# Refining a Nanobody Against a Cold-Shock Protein

The target was a cold-shock protein from *Pseudonocardia*, or possibly one domain of it. Cold-shock proteins are small, strand-rich folds best known for binding single-stranded nucleic acids. The binder was a nanobody, a single antibody domain that meets its target mainly through three loops, CDR1, CDR2 and CDR3. Both chains were numbered sequentially from their first residue, not by an antibody scheme.

Target sequence: MAEGTVMWFDAERGVGRIAVDGGGELLVHYTQIDGGGRQSLRENDRVSFTVQASESGPRAVRVYTT

Starting binder sequence: QVQLVETGGGLVQAGGSLRLSCAASGRTSRIQIIAWFRQAPGTEREFVALINRGGATVYADSVKGRFVISRDNDKNMAYLQMNSLKSEDTAIYYCGATVKYYGAGNGRPEYKFYWGQGTQVTVSS

Every structure and every binding outcome described here was computed, and none was measured.

The site on the target combined several surfaces. One was a glycine-rich stretch, Gly22 to Gly24, which offered exposed backbone and almost no side chain. Beside it lay the charged residues Arg17 and Glu25. Trp8 added an aromatic patch, Val51 a greasy one, and the segment from Ala53 to Pro58 formed another edge.

In the starting model, the binder's CDR1 residue Ile33 met Gly24. From CDR2, Leu50 touched Pro58, Asn52 touched Gly23, Ala56 touched Gly22 and Val58 touched Val51. From CDR3, Arg108 lay against Trp8, Tyr111 engaged Arg17 and Glu25, and Phe113 covered Ser56, Gly57 and Pro58. The framework residues Phe37, Phe47 and Trp115 completed the contact. Each variant below was compared with the incumbent, the best design so far.

## Ala56Leu/Val58Leu

For the edit Ala56Leu/Val58Leu, the predicted binding call was weakened relative to the incumbent, so the starting design stayed in place. Both positions were in the binder's CDR2, where Ala56 had touched the target's Gly22 and Val58 its Val51. Neither new leucine could be placed reliably in the model. The contacts therefore did not explain the loss, and the pair could not show which leucine was responsible.

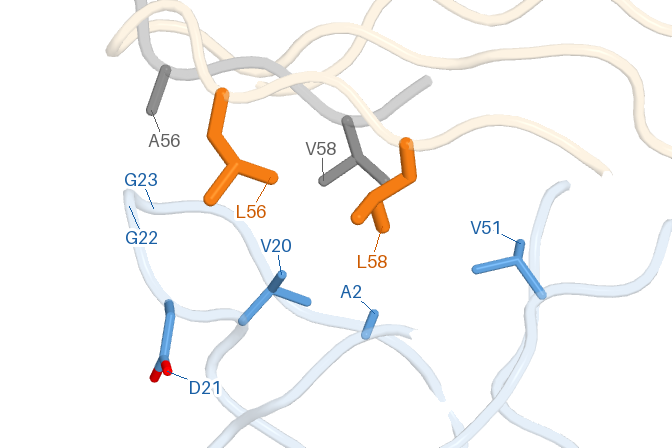
Ala56Leu and Val58Leu in orange over the old side chains in gray, with target residues including Gly22 and Val51 in blue. Throughout, dashed lines are the polar contacts of just the one model drawn; the text follows the consensus of the predictions, so the two can differ.

## Gln32Ser

The predicted effect of Gln32Ser on binding was positive, and this variant became the incumbent. Residue 32 was in the binder's CDR1, and neither the original glutamine nor the new serine made a lasting contact with the target. Serine is the smaller of the two, but the contacts gave no reason for the gain.

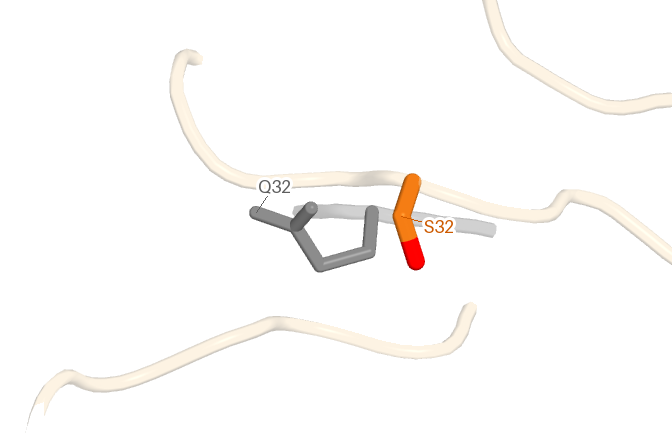
Gln32Ser in the binder's CDR1, with no target residue close enough to be drawn.

## Asn52Arg/Tyr111Trp

Assessed with Asn52Arg/Tyr111Trp, the binder was predicted to underperform the incumbent by a wide margin, and the edits were dropped. In CDR2, the Asn52 side chain had hydrogen-bonded to the backbone of the target's Gly22 and Gly23 while resting on Gly23. In CDR3, Tyr111 had touched Arg17 and Glu25 and hydrogen-bonded to Glu25. The model could not settle either replacement. Arginine is much larger than asparagine and may have been hard to fit beside the glycines, but the tryptophan could have contributed too.

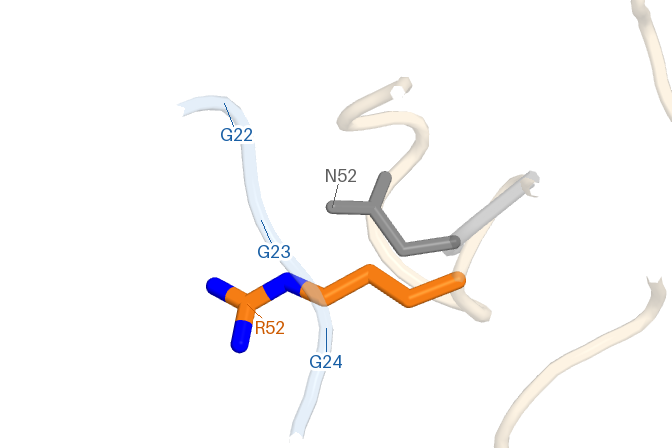
Asn52Arg beside the target's Gly22, Gly23 and Gly24.

## Leu50Asn

Leu50Asn was predicted to render the binder far less potent than the incumbent at binding the target, so the incumbent was kept. Leu50, in the binder's CDR2, had placed a greasy side chain against the target's Pro58. Asparagine is close to leucine in size but polar, and its position in the model was uncertain. The likely cost was a hydrophobic contact exchanged for a side chain that prefers water.

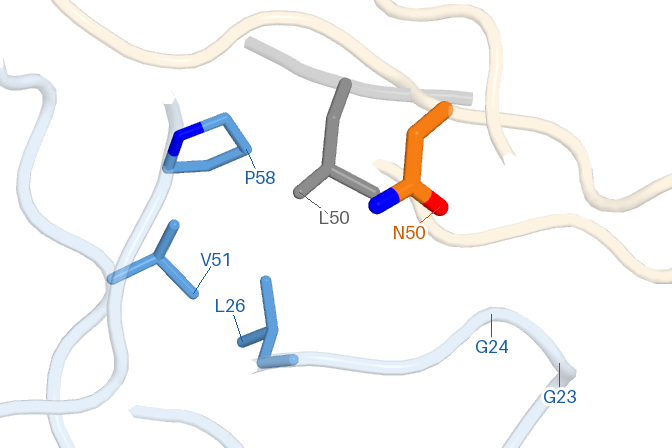
Leu50Asn near the target's Val51 and Pro58.

## Asn52Ser

The Asn52Ser variant was predicted to leave the binder far better able to bind the target, and it became the incumbent. The smaller serine still touched the target's Gly23 and hydrogen-bonded to the backbone of Gly22, though the bond to Gly23's backbone was gone. A count of contacts would not have foretold a large gain. One inference is that a compact polar side chain suited this glycine surface better than a longer one.

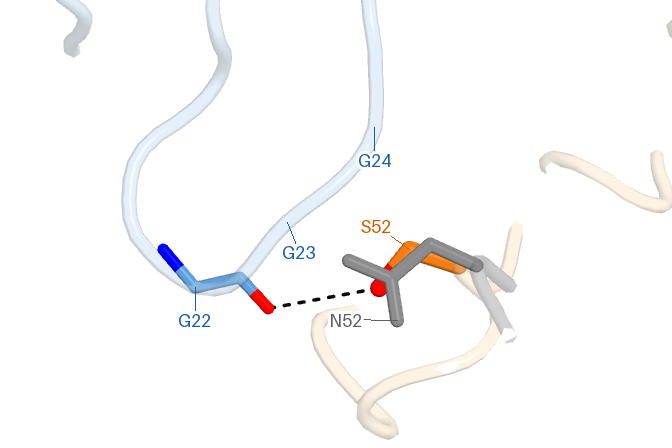
Asn52Ser beside the target's Gly22, Gly23 and Gly24.

## Tyr111Met/Phe113Met

The verdict on Tyr111Met/Phe113Met was sharply reduced predicted binding, and the incumbent stood. Both residues were in the binder's CDR3. Tyr111 had engaged the target's Arg17 and Glu25, while Phe113 had covered Ser56, Gly57 and Pro58. Neither methionine was placed with confidence. Methionine has no aromatic ring, so losing the flat face of Phe113 may have hurt, although the paired edits could not prove it.

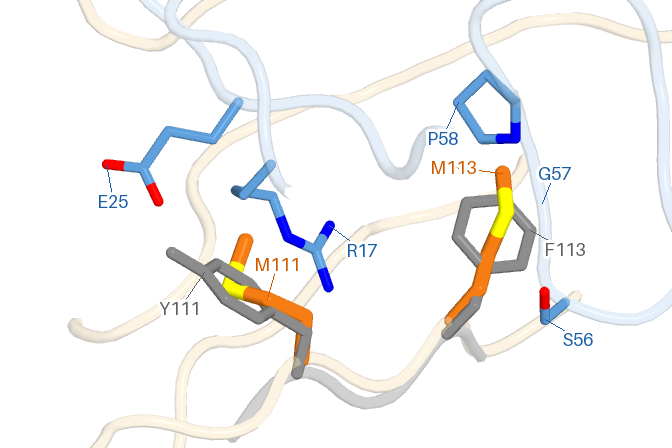
Tyr111Met and Phe113Met, laid onto the earlier design's pose, near the target's Arg17, Glu25 and Pro58.

## Lys100Glu

For the edit Lys100Glu, the predicted binding call was greatly weakened relative to the incumbent, which was retained. The positively charged Lys100, in the binder's CDR3, had formed a salt bridge with the target's negatively charged Glu25. The edit put a second negative charge close to Glu25. Repulsion in place of attraction was the probable reason, and with only one residue changed, the loss belonged to this position.

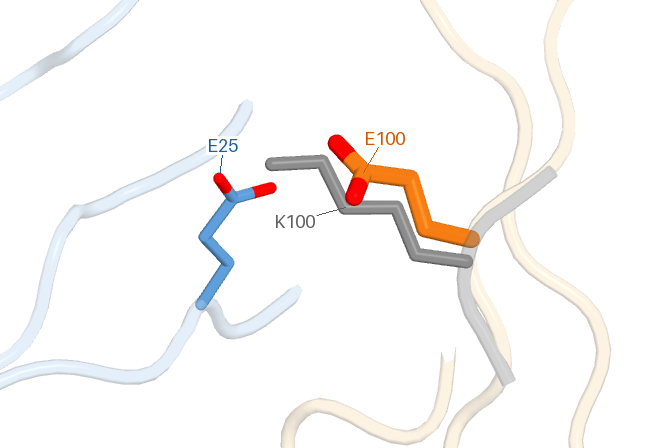
Lys100Glu facing the target's Glu25.

## Ile33Pro

The predicted effect of Ile33Pro on binding was strongly negative, so the edit was not carried forward. Ile33, in the binder's CDR1, had rested on the target's Gly24. Proline could not be positioned reliably there. Its side chain is smaller than isoleucine's and closes back onto its own backbone, which may have left too little hydrophobic surface to cover the glycine.

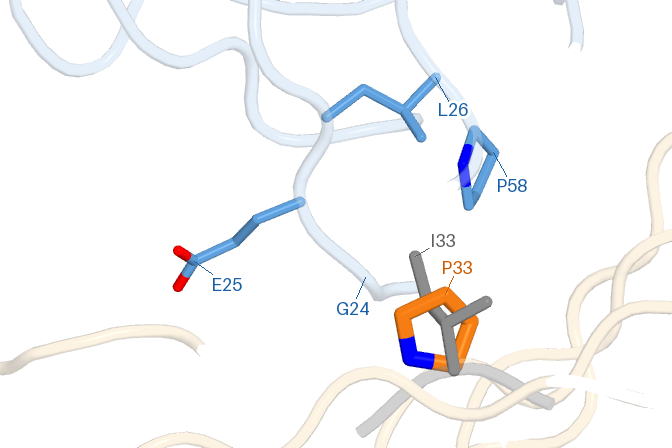
Ile33Pro near the target's Gly24, Leu26 and Pro58.

## Ile33His/Ser52Tyr

Assessed with Ile33His/Ser52Tyr, the binder was predicted to fall far short of the incumbent, which remained. In CDR1, His33 left the target's Gly24 and touched Pro58 instead. In CDR2, Tyr52 reached more of the target than Ser52 had, meeting Val20, Gly23, Gly24 and Glu25 and hydrogen-bonding to the backbone of Glu25. It gave up the bond to Gly22's backbone. The extra contacts did not rescue the variant. Swapping greasy isoleucine for the more polar histidine may have been costly, but the two edits could not be separated.

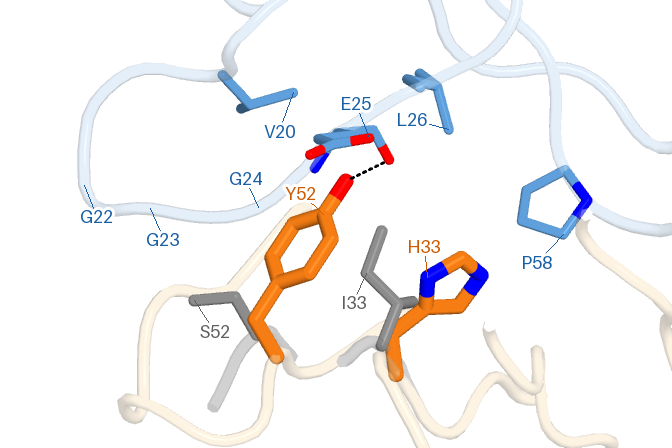
Ile33His and Ser52Tyr among target residues including Gly23, Gly24, Glu25 and Pro58.

## Arg108Ser/Tyr111Phe

Arg108Ser/Tyr111Phe was predicted to render the binder far less potent than the incumbent at binding the target, and neither edit was kept. Both positions were in CDR3. Arg108 had lain against the target's Trp8, whereas Ser108 made no lasting contact. Phe111 still met Arg17 but lost both its contact and its hydrogen bond with Glu25. Serine was probably too short to replace arginine at Trp8, though the share of each edit in the loss stayed unknown.

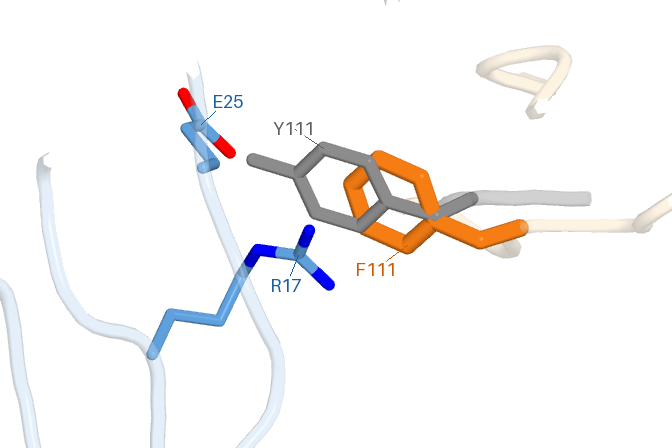
Tyr111Phe beside the target's Arg17 and Glu25.

## Ile33Val

The Ile33Val variant was predicted to leave the binder less able to bind the target, so isoleucine stayed. This was a gentle edit in CDR1, since valine is also greasy and differs by a single carbon. Val33 even kept the contact with the target's Gly24. The small loss of hydrophobic bulk was a plausible reason for the weaker prediction.

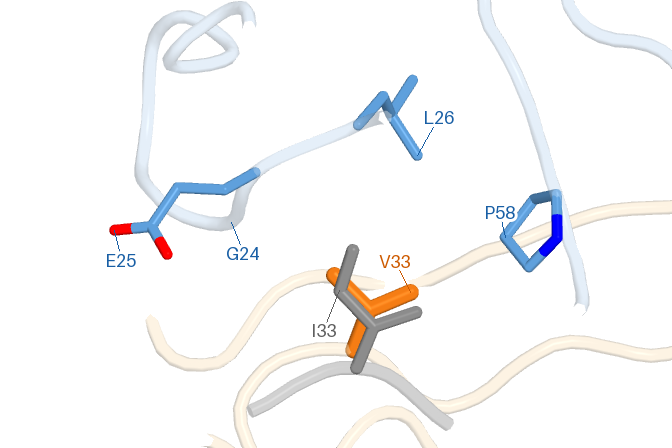
Ile33Val near the target's Gly24, Leu26 and Pro58.

## Val58Ile/Gly107Pro

The verdict on Val58Ile/Gly107Pro was improved predicted binding, and the variant became the incumbent. In CDR2, Val58 had touched only the target's Val51, while the larger Ile58 reached Ala2, Phe49 and Val51. In CDR3, residue 107 had no lasting target contact before or after the edit. The wider greasy contact of Ile58 was a reasonable explanation, but a contribution from Pro107 could not be excluded.

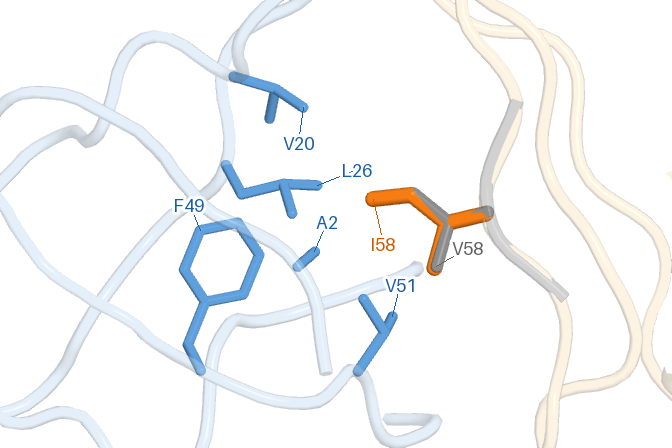
Val58Ile against the target's Ala2, Phe49 and Val51.

## Ser52Arg

For the edit Ser52Arg, the predicted binding call was greatly weakened relative to the incumbent, which was unchanged. Ser52, in CDR2, had rested on the target's Gly23. Arginine found no dependable position there. Because this was a single edit, the loss could be assigned to residue 52, and the likely problem was a long, charged side chain where a small one had fitted.

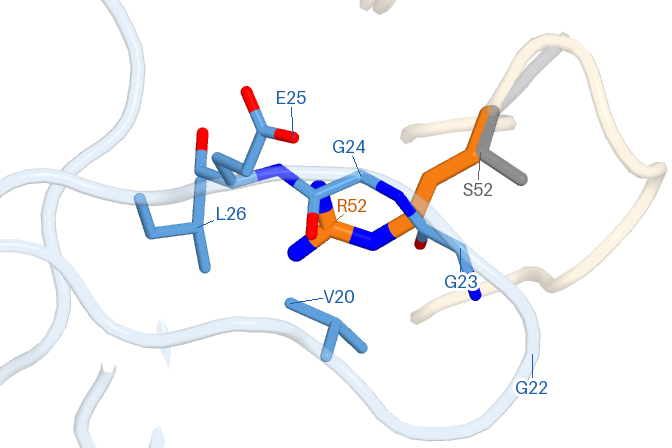
Ser52Arg, laid onto the earlier design's pose, near the target's Gly22, Gly23 and Gly24.

## Ile33Tyr/Arg108Trp

The predicted effect of Ile33Tyr/Arg108Trp on binding was strongly negative, and the incumbent held. In CDR1, Tyr33 moved from the target's Gly24 to Leu26. In CDR3, Trp108 met Arg13 instead of Trp8. Elsewhere, the binder's Leu50 lost its contact with the target's Val51. Both new side chains were large and aromatic, and their bulk may have disturbed the original fit, but the blame could not be divided.

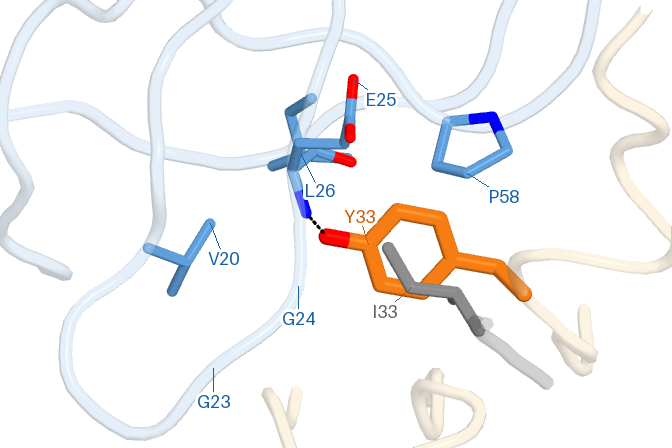
Ile33Tyr near the target's Gly24, Leu26 and Pro58.

## Arg108Asn/Tyr111Trp

Assessed with Arg108Asn/Tyr111Trp, the binder was predicted to underperform the incumbent, so both CDR3 edits were set aside. Asn108 lost the contact with the target's Trp8. Trp111 still touched Arg17 and Glu25 but no longer hydrogen-bonded to Glu25. The binder's Leu50 also let go of the target's Val51, and Lys100 lost its salt bridge with Glu25. That lost charge pairing was one likely cost, though neither edit could be singled out as its source.

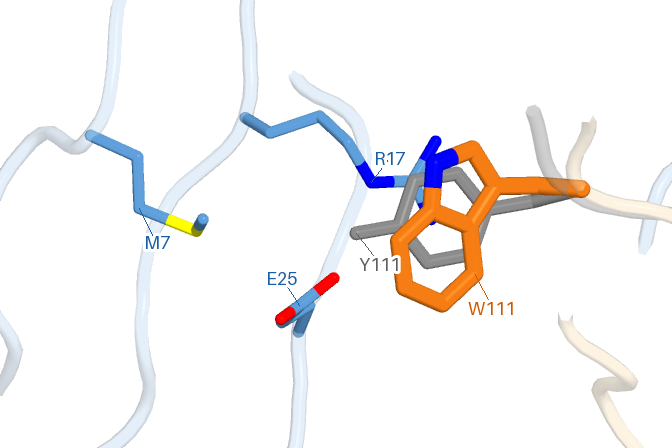
Tyr111Trp near the target's Met7, Arg17 and Glu25.

## Tyr111Leu

Tyr111Leu was predicted to render the binder about as potent as the incumbent at binding the target, and the incumbent was kept. In CDR3, Leu111 still touched the target's Arg17 and Glu25, and it added Leu27. It lost the hydrogen bond to Glu25, while the backbone of the binder's Pro109 gained one to Arg17. New greasy contact may have offset the lost polar one.

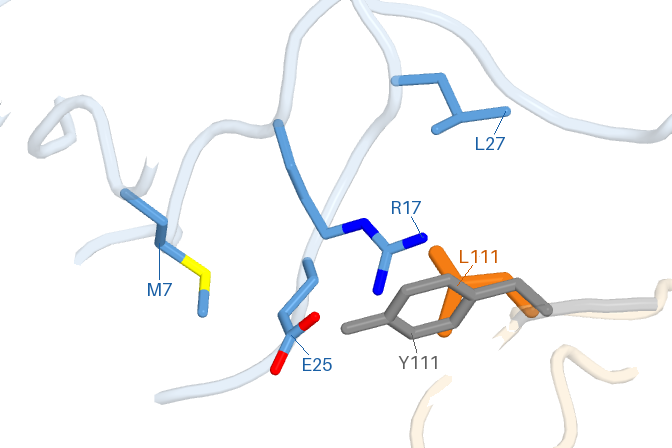
Tyr111Leu near the target's Arg17, Glu25 and Leu27.

## Ile33His/Phe113Met

The Ile33His/Phe113Met variant was predicted to leave the binder far less able to bind the target, so it was rejected. Ile33 had met the target's Gly24 from CDR1, and Phe113 had covered Ser56, Gly57 and Pro58 from CDR3. The model placed neither replacement with confidence. Histidine is more polar than isoleucine, and methionine lacks phenylalanine's ring. Either change may have cost binding, and the pair could not say which.

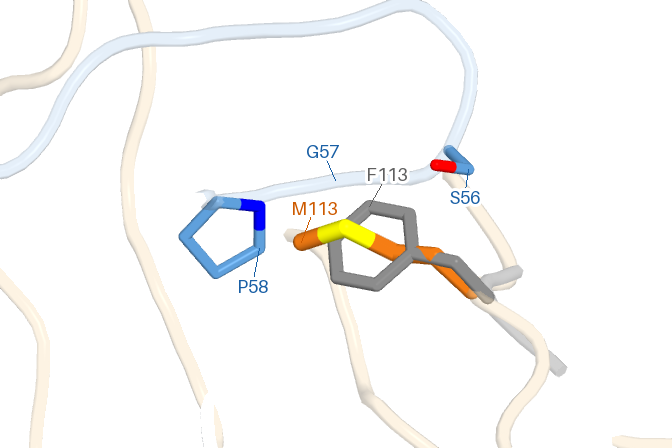
Phe113Met, laid onto the earlier design's pose, near the target's Ser56, Gly57 and Pro58.

## Ala56Asn

The verdict on Ala56Asn was essentially unchanged predicted binding, and alanine was retained. In CDR2, Asn56 still touched the target's Gly22, and its side chain added hydrogen bonds to the backbone of Asp21 and Gly23. The binder's Phe47 also gained a contact with Ala53. The contacts did not explain why these additions brought no clear benefit.

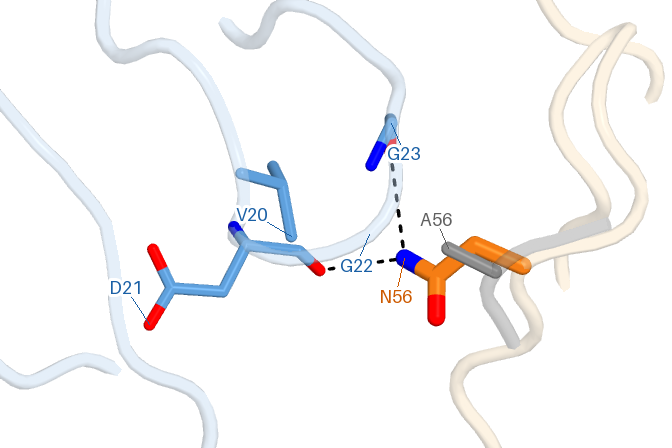
Ala56Asn beside the target's Asp21, Gly22 and Gly23.

## The Final Design

The last incumbent was the best design overall. It carried Gln32Ser, Asn52Ser, Val58Ile and Gly107Pro, and it was predicted to bind far better than the starting design, with a confidently modelled interface.

Final binder sequence: QVQLVETGGGLVQAGGSLRLSCAASGRTSRISIIAWFRQAPGTEREFVALISRGGATIYADSVKGRFVISRDNDKNMAYLQMNSLKSEDTAIYYCGATVKYYGAGNPRPEYKFYWGQGTQVTVSS

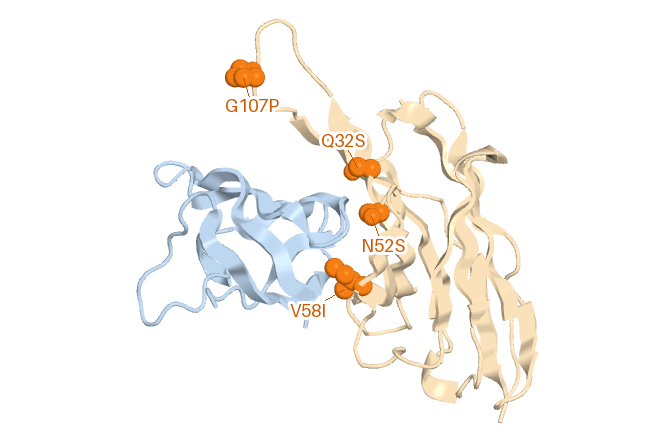
The whole final complex, with the target in pale blue, the binder in pale orange and the side chains that differ from the start as orange spheres.

## What This Target Wants From a Binder

The predictions favored small side chains against the target's glycine-rich stretch. At binder position 52, serine was preferred to asparagine, and arginine was strongly disfavored. Tyrosine also fared badly there, though only alongside another edit. At position 56, alanine and asparagine were about equal, so extra hydrogen bonds were no guarantee of a gain.

Greasy side chains were favored at three binder positions. Position 33 suited isoleucine: valine was weaker, proline much weaker, and histidine and tyrosine appeared only in losing pairs. Position 50 favored leucine over polar asparagine. Position 58 seemed to favor isoleucine, which spanned Ala2, Phe49 and Val51, although it arrived together with Gly107Pro.

Charge mattered near the target's Glu25. The predictions favored a positive residue at binder position 100 and warned strongly against a negative one. At position 108, arginine against Trp8 was the safest choice, since serine, asparagine and tryptophan all appeared in weaker variants, but always with a second edit.

Position 111 was more tolerant. Tyrosine and leucine were about equal, so the hydrogen bond to Glu25 did not seem essential. Phenylalanine, tryptophan and methionine had only been tried in losing pairs. At position 113, phenylalanine was the choice to keep beside Pro58, because methionine appeared in two badly weakened pairs, though never alone.

Finally, Gln32Ser was predicted to help without touching the target. Contacts are a useful guide to this site, but they do not account for everything the predictions favored.